# Designing a minibinder against a phasin domain

The target is a phasin domain-containing protein from Paracoccaceae; the sequence used here may be one domain of it.

Target sequence: MSFQWDDFIKRVLDGASLLAAQTVKGAVDQARKDTETFLRDTREKLERWTRALAKGDLERDEFELLIAARRSNMKMHALQAAGVTQNSLERFRSGLISLLIDSAFDVVS

Starting binder, 81 residues: MRKRKRSSTAASRRVRRRIKARLRKALEAYNKKVDGDDSDDDDDEEEDAAFLARIFKALLYLSDGDPDEIDYVYRFFDHLL

Computed backbone of the complex, before any changes:
């Protein structure tokens, strides 16, 4: 069972652009950059977890907990430099967690 | 996926659900604290590791020697690390 990593990354980055319009006042370039940074920094874990998910070795709610455990690793430096408020950052992080989960399951299914 | 060695039982599902519920609450509390704190990039990895170690130990304590709960806690944290 293979996981389409390129498809997953595309879904997440496209979704981050839409999420930015809803949460950080259209700071789309900054949102994409911060999302790319997270994906790069977490790549080894995400690849392990999505592979385990596709193989049936990891349940959906277990995957959700693993993603939630990485919330503090979403540093958001570009959004912070753009002057985004803490409340907007928190909304973006929460949306990004949901987006990562939904994108993984869209690719697996 | 279907012909698995360790198939789930009702007791096994109850244990896993209980552990996941405990972990979810701990993560929610930790993430709320981190969201309200402006932490330095240099020590975030150490803070996260210390937090996970504390949760791991607490979950082992709450397992109270139940071998099924202990086994699941070890297997789940193997994914996390």
């Amino acid at each position: 069972m293979s996981f389409q990593w390129d498809d997953f990354i595309k879904r997440v980055l496209d979704g981050a652009s839409l999420l930015a319009a809803q949460t950080v006042k259209g700071a789309v370039d900054q949102a994409r950059k911060d999302t790319e940074t997270f994906l790069r920094d977490t790549r080894e874990k995400l690849e392990r977890w999505t592979r385990a998910l596709a193989k049936g070795d990891l349940e959906r709610d277990e995957f959700e907990l693993l993603i939630a455990a990485r919330r503090s690793n979403m540093k958001m430096h570009a959004l912070q430099a753009a002057g985004v408020t803490q409340n907007s950052l928190e909304r973006f992080r929460s949306g990004l967690i949901s987006l990562l989960i939904d994108s993984a399951f869209d690719v697996v299914s | 996926m279907r012909k698995r060695k360790r198939s789930s039982t009702a007791a096994s599902r109850r244990v896993r659900r209980r552990i996941k519920a405990r972990l979810r609450k701990a993560l929610e509390a930790y993430n709320k604290k981190v969201d309200g704190d402006d932490s330095d990039d240099d020590d975030d990895e150490e803070e996260d590791a210390a937090f996970l170690a504390r949760i791991f130990k607490a979950l082992l304590y709450l397992s109270d020697g139940d071998p099924d709960e202990i086994d699941y806690v070890y297997r789940f944290f193997d994914h996390l690390l």

The site is mostly helical and includes a loop at target residues 57 to 59. It mixes hydrophobic side chains with acidic and basic ones. All structures here are computed models, and all binding outcomes are predictions drawn from them, not measurements.

Each variant carries one or two replacements in the binder and is compared with the parent, the best design so far. The starting binder has no reliably modelled binding mode.

## Helix 3 and outlying positions

H79->Y, in helix 3, yields a binder predicted to grip the target more firmly than the parent. The tyrosine rests against target W49, A52, L58 and L66 and hydrogen-bonds to W49 through a backbone group. Its larger ring probably anchors the binder by covering this hydrophobic patch. Y79 is carried forward.

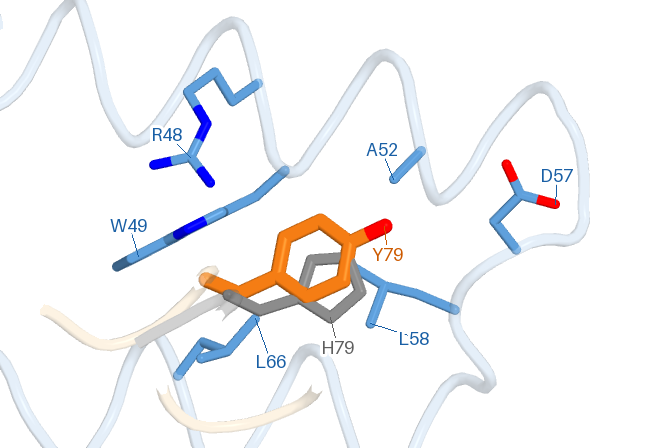
Binder H79->Y beside target R48, W49, A52, L58 and L66, with the old side chain gray, the new one orange and target residues blue. These views use one predicted model apiece and draw its polar contacts as dashes; the description keeps to bonds found in a majority of the models.

Were the binder to take on D38->G, in a loop, predicted binding would be about the same. The aspartate only grazes target Q80 and glycine makes no lasting contact, so little is at stake. The parent stays.

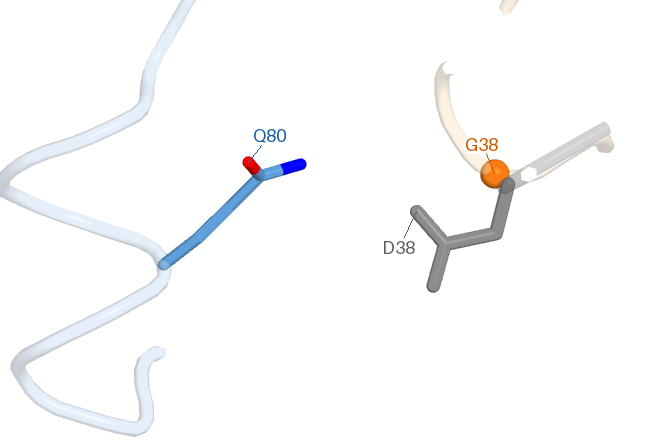
Binder D38->G near target Q80.

With S8->R in helix 1 and R75->F in helix 3, predicted affinity rises. Neither old residue holds a stable contact. Now R8 hydrogen-bonds to the backbone of target D57, F75 lies against target L58, and binder D35 gains contact with target R71. An aromatic ring suits an exposed leucine, but the two contributions cannot be separated. Both replacements are kept.

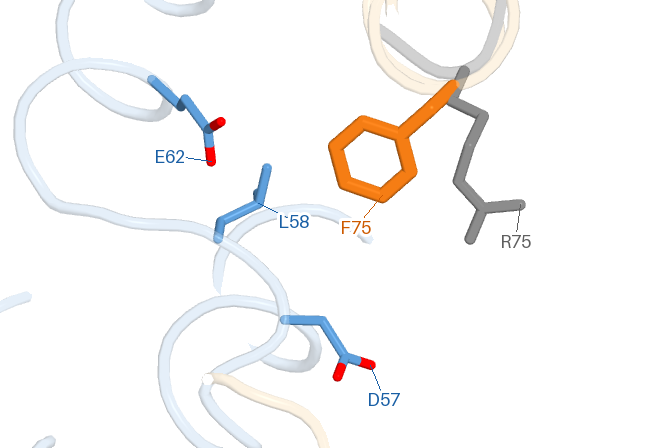
Binder R75->F with target D57, L58 and E62.

## Helices 1 and 3 along the target's surface

For R16->E with V34->A, both in helix 1, the computed verdict is strongly detrimental. In the parent, R16 forms a salt bridge with target E59 and V34 touches target S72; the variant has no dependable placement. Glutamate may be repelled by the acidic surface, and alanine offers less contact area, so either could be responsible. The pair is discarded.

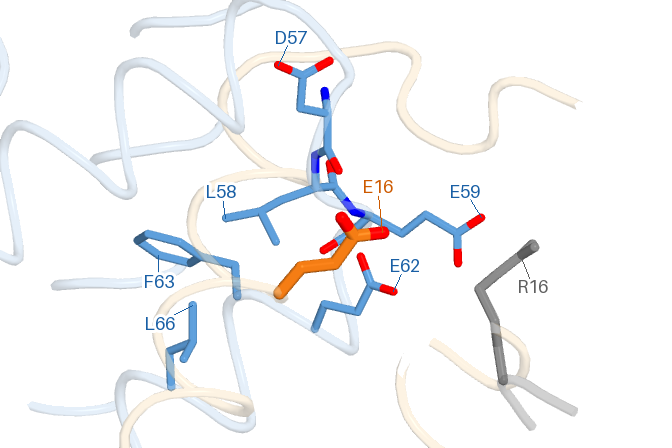
Binder R16->E, overlaid on the parent's pose, near target D57, E59 and E62.

In the variant combining L27->V in helix 1 and F76->R in helix 3, predicted binding is greatly diminished. The parent's L27 meets target A69, while F76 covers target E62, L65 and L66. The model can no longer settle the variant on the target. Placing a charge against two leucines is plausibly costly, though this pair alone cannot assign blame. The parent stands.

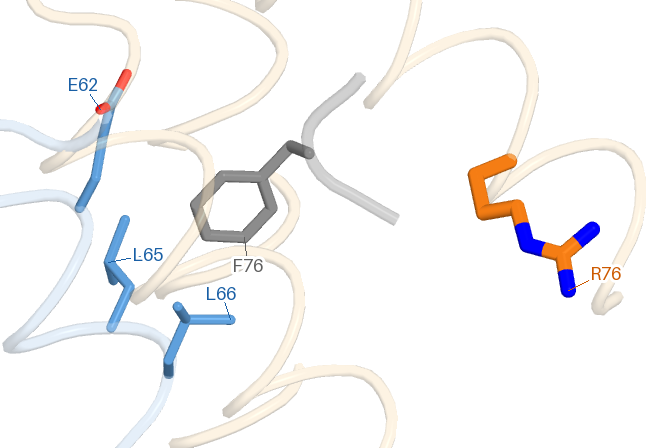
Binder F76->R, superposed on the parent's pose, with target E62, L65 and L66.

Y72->K, in helix 3, gives a binder expected to hold the target far less firmly. The tyrosine hydrogen-bonds to target E62, whereas the lysine variant has no convincing binding mode. Lysine could in principle pair with glutamate, so the ring's shape and the placement of its hydroxyl seem to matter more than opposite charge. Y72 stays.

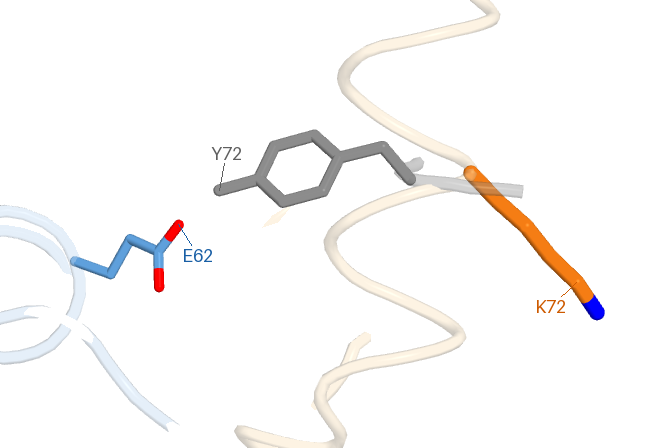
Binder Y72->K beside target E62.

Were helix 3 to take on F76->V and D78->L, the result would be a large predicted loss of binding. In the parent, F76 spans target E62, L65 and L66, and D78 holds target R48 by a salt bridge and a backbone hydrogen bond. The variant's position becomes uncertain. Valine has less reach and leucine cannot pair with arginine, so either may contribute. Neither is kept.

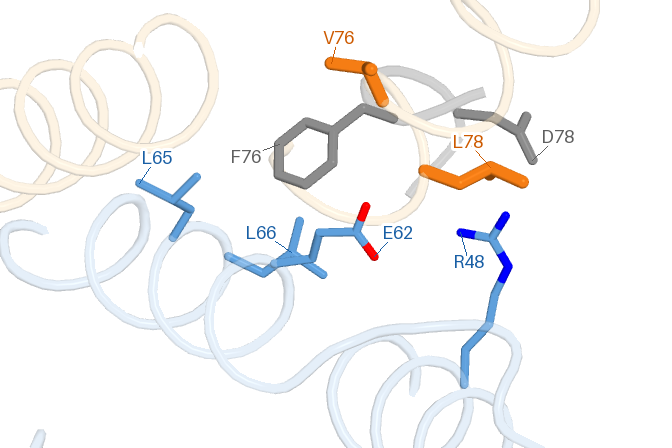
Binder F76->V and D78->L, overlaid on the parent's pose, with target R48, E62, L65 and L66.

With L27->Y in helix 1, predicted affinity falls steeply. Leucine fits against target A69, but with tyrosine no trustworthy complex emerges. The ring is probably too bulky for a place where the helices approach closely. The parent is unchanged.

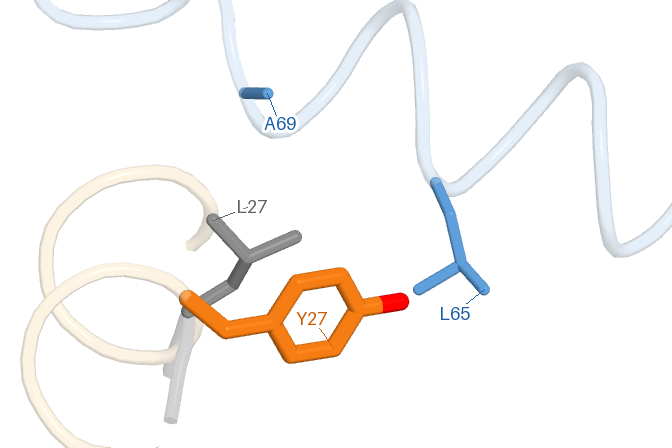
Binder L27->Y, superposed on the parent's pose, near target L65 and A69.

For R2->S, in the N-terminal loop, together with L27->V, the computed verdict is beneficial. Position 2 has no lasting contact either way. Valine touches target A68 as well as A69, while binder L23 gains target L65 and binder D35 gains target E90. A smaller side chain may let helix 1 settle closer, although S2 could also contribute. Valine is evidently tolerated, which points to F76->R as the likely cause of the earlier loss. Both replacements carry forward.

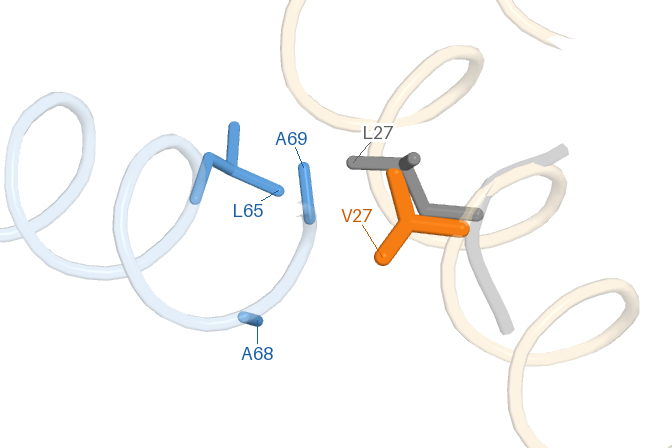
Binder L27->V with target L65, A68 and A69.

## The aromatic cluster and its surroundings

In the variant with K5->S, in the N-terminal loop, and F75->H, predicted binding is sharply diminished. Position 5 makes no stable contact before or after. H75 merely brushes target D57 where F75 rested on target L58, and binder F76 loses target L65. The smaller, more polar ring is the likelier cause, though it is not tested alone. The pair is dropped.

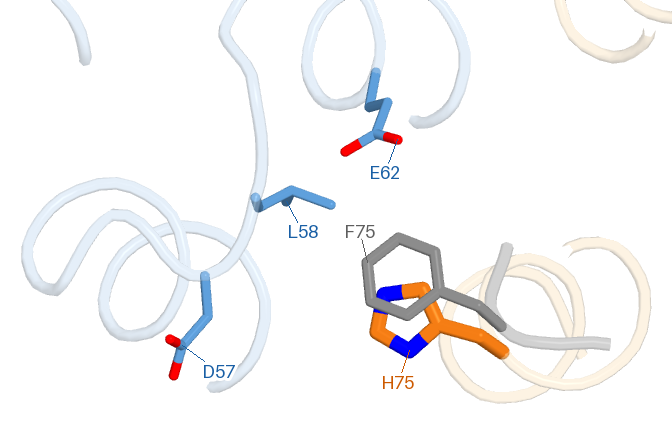
Binder F75->H with target D57, L58 and E62.

F75->E alone yields a binder predicted to grip far less firmly than the parent. The contact with target L58 disappears and nothing takes its place. Along with the arginine and histidine seen here, this suggests that the position prefers a nonpolar surface; nearby target acids may further disfavor glutamate. F75 stays.

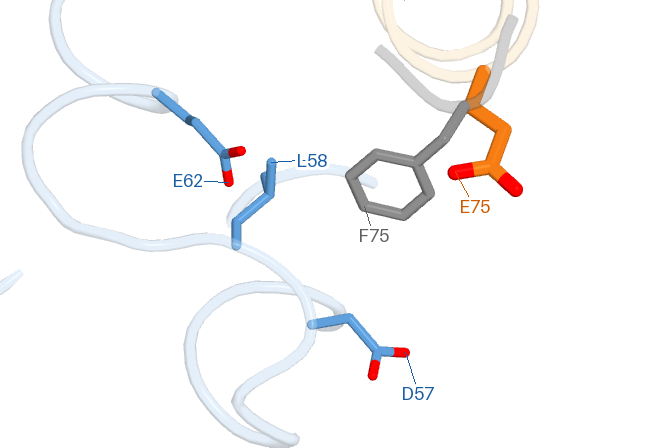
Binder F75->E near target D57, L58 and E62.

Were helix 1 to take on V15->A, the result would be an improvement in predicted binding. Neither residue makes a lasting target contact, so the contacts do not explain the gain. Alanine's greater helix propensity is one possible reason. A15 joins the parent.

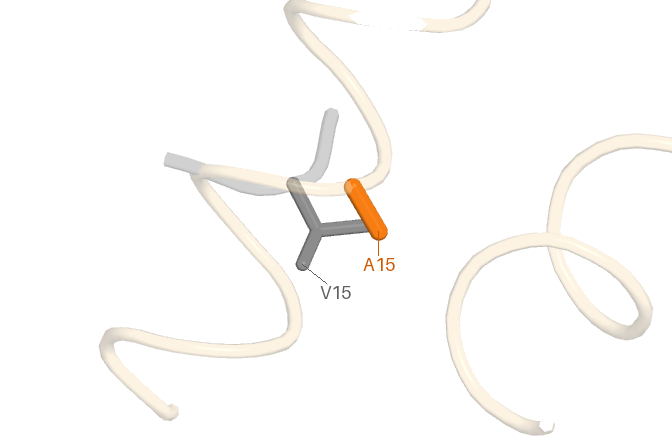
Binder V15->A, with no target residue close enough to draw.

With I70->V and F76->M, both in helix 3, predicted affinity holds roughly steady. Position 70 stays clear of the target. Methionine keeps target E62 but loses L65 and L66. Elsewhere, binder D35 gains contact with target R71 and loses its backbone hydrogen bond to target Q86, and binder D48 loses its salt bridge to target K75. A long nonpolar side chain may fill position 76 adequately where arginine or valine might not, though all were tried in pairs. The parent is retained.

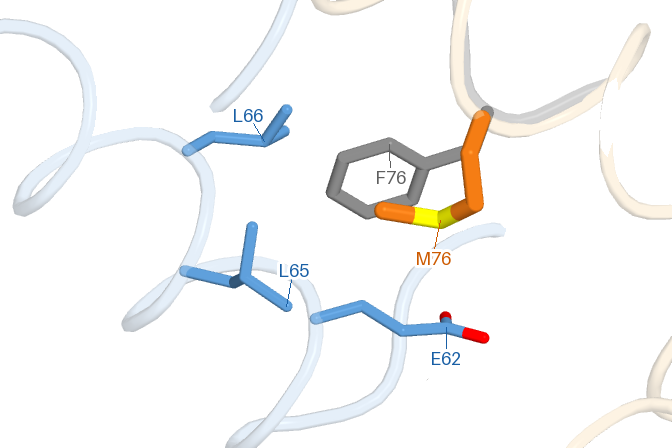
Binder F76->M with target E62, L65 and L66.

For Y79->Q, the computed verdict is strongly detrimental. Tyrosine lies against target R48, W49, A52, L58 and L66. Glutamine keeps only L66 of this packing, though it has backbone hydrogen bonds to target R48 and W49. Binder D78 also loses its salt bridge to target R48, and binder V34 leaves target S72. Hydrogen bonds apparently cannot substitute for the ring's broad coverage. Y79 stays.

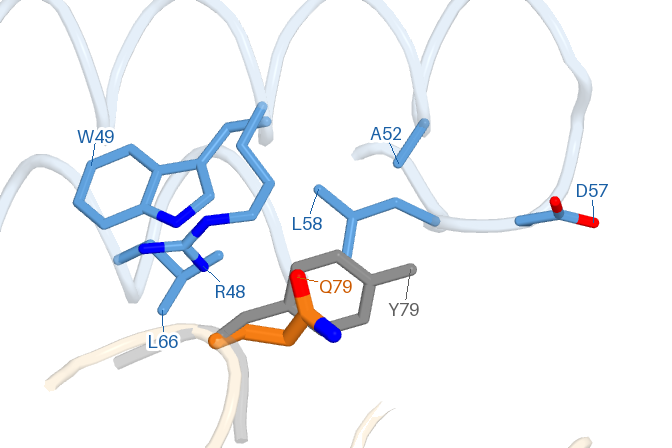
Binder Y79->Q with target R48, W49, A52, L58 and L66.

## Charged positions in helices 1 and 2

In the D35->W variant, altered in helix 1, predicted binding is greatly diminished. Aspartate forms a salt bridge with target R71 and a backbone hydrogen bond with target Q86, despite sitting against the like-charged target E90. Tryptophan holds no contact and the binder shifts: its L23 loses target L65, and its V34 and D48 lose target S72. This polar region seems unsuited to a large, uncharged ring. D35 is retained.

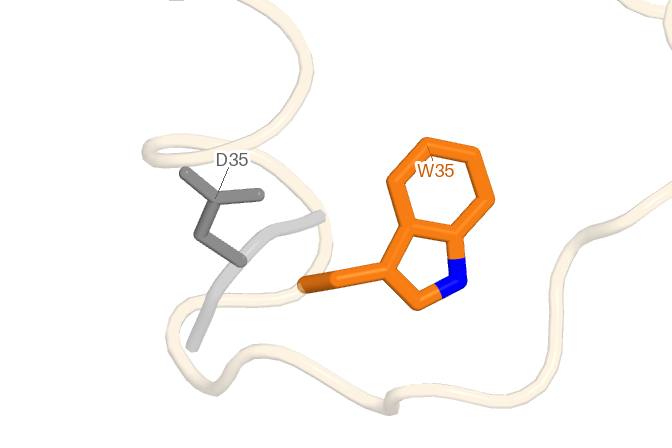
Binder D35->W, with the parent overlaid on the new pose and no target residue close enough to draw.

K20->L in helix 1 with D48->L in helix 2 yields a binder predicted to grip more firmly. Position 20 trades salt bridges with target E59 and D61 for packing against target E62. Position 48 trades a hydrogen bond to target S72 and a salt bridge to target K75 for packing against target R70. Binder R16 gains a salt bridge to target E62 and binder D35 gains contact with target R71, while contacts with target A68, S72 and Q86 are lost by binder V27, V34 and D35, respectively. Charged side chains have nonpolar stems, and covering these may be worth more than exposed ion pairs. Both leucines are kept, with neither credited alone.

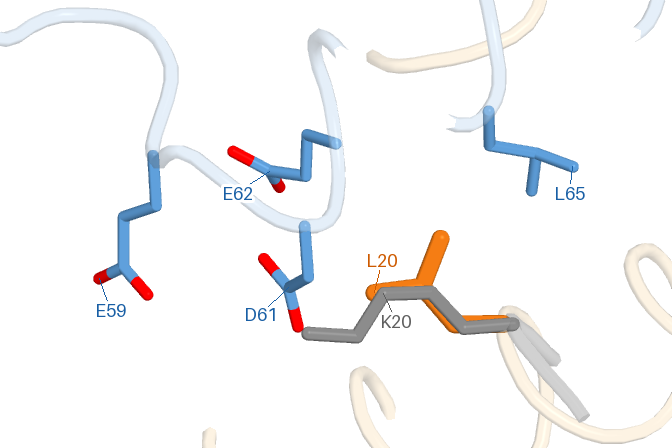
Binder K20->L with target E59, D61, E62 and L65.

Were the binder to take on R16->H, there would be little change in predicted binding. Arginine pairs with target E59 and E62, while histidine makes no stable contact. These salt bridges therefore seem dispensable, and the earlier loss with R16->E may reflect repulsion or the accompanying V34->A. The parent keeps R16.

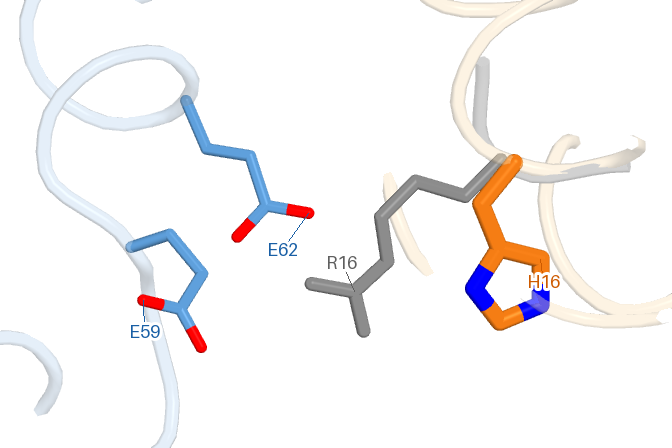
Binder R16->H near target E59 and E62.

## What the target wants from a binder

The best design carries R2->S, S8->R, V15->A, K20->L, L27->V, D48->L, R75->F and H79->Y. It is predicted to bind far better than the start, with a confidently modelled interface.

Final binder: MSKRKRSRTAASRRARRRILARLRKAVEAYNKKVDGDDSDDDDDEEELAAFLARIFKALLYLSDGDPDEIDYVYFFFDYLL

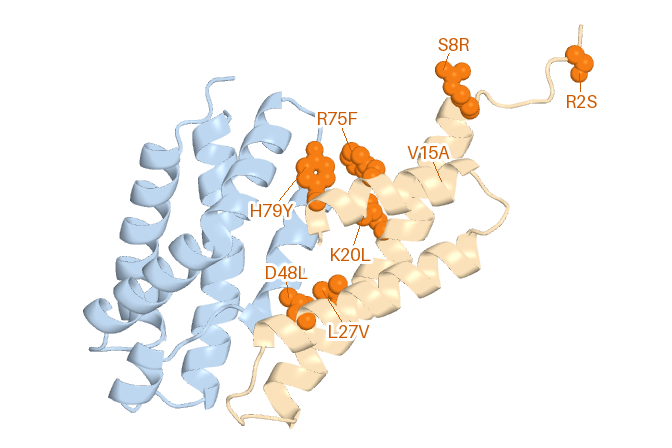
The final complex, with the target pale blue, the binder pale orange and side chains that differ from the start as orange spheres.

The predictions favor an aromatic core on binder helix 3: Y79 over target W49, A52, L58 and L66, F75 on target L58, and Y72 hydrogen-bonded to target E62. Position 76 appears to need a large nonpolar side chain, phenylalanine or possibly methionine. Binder D78 pairs with target R48, though its importance is never isolated.

Along helix 1, the models favor compact hydrophobic residues, with L23 and V27 against target L65 and A69, and aspartate at 35 facing target R71. Leucines at binder positions 20 and 48 are favored as a pair, against target E62 and R70.

The predictions argue against swapping the rings at binder positions 72, 75, 76 and 79 for polar or charged side chains, against bulky aromatics at 27 and 35, and tentatively against an acid at 16. Salt bridges need judging one by one, since several can go without any predicted cost.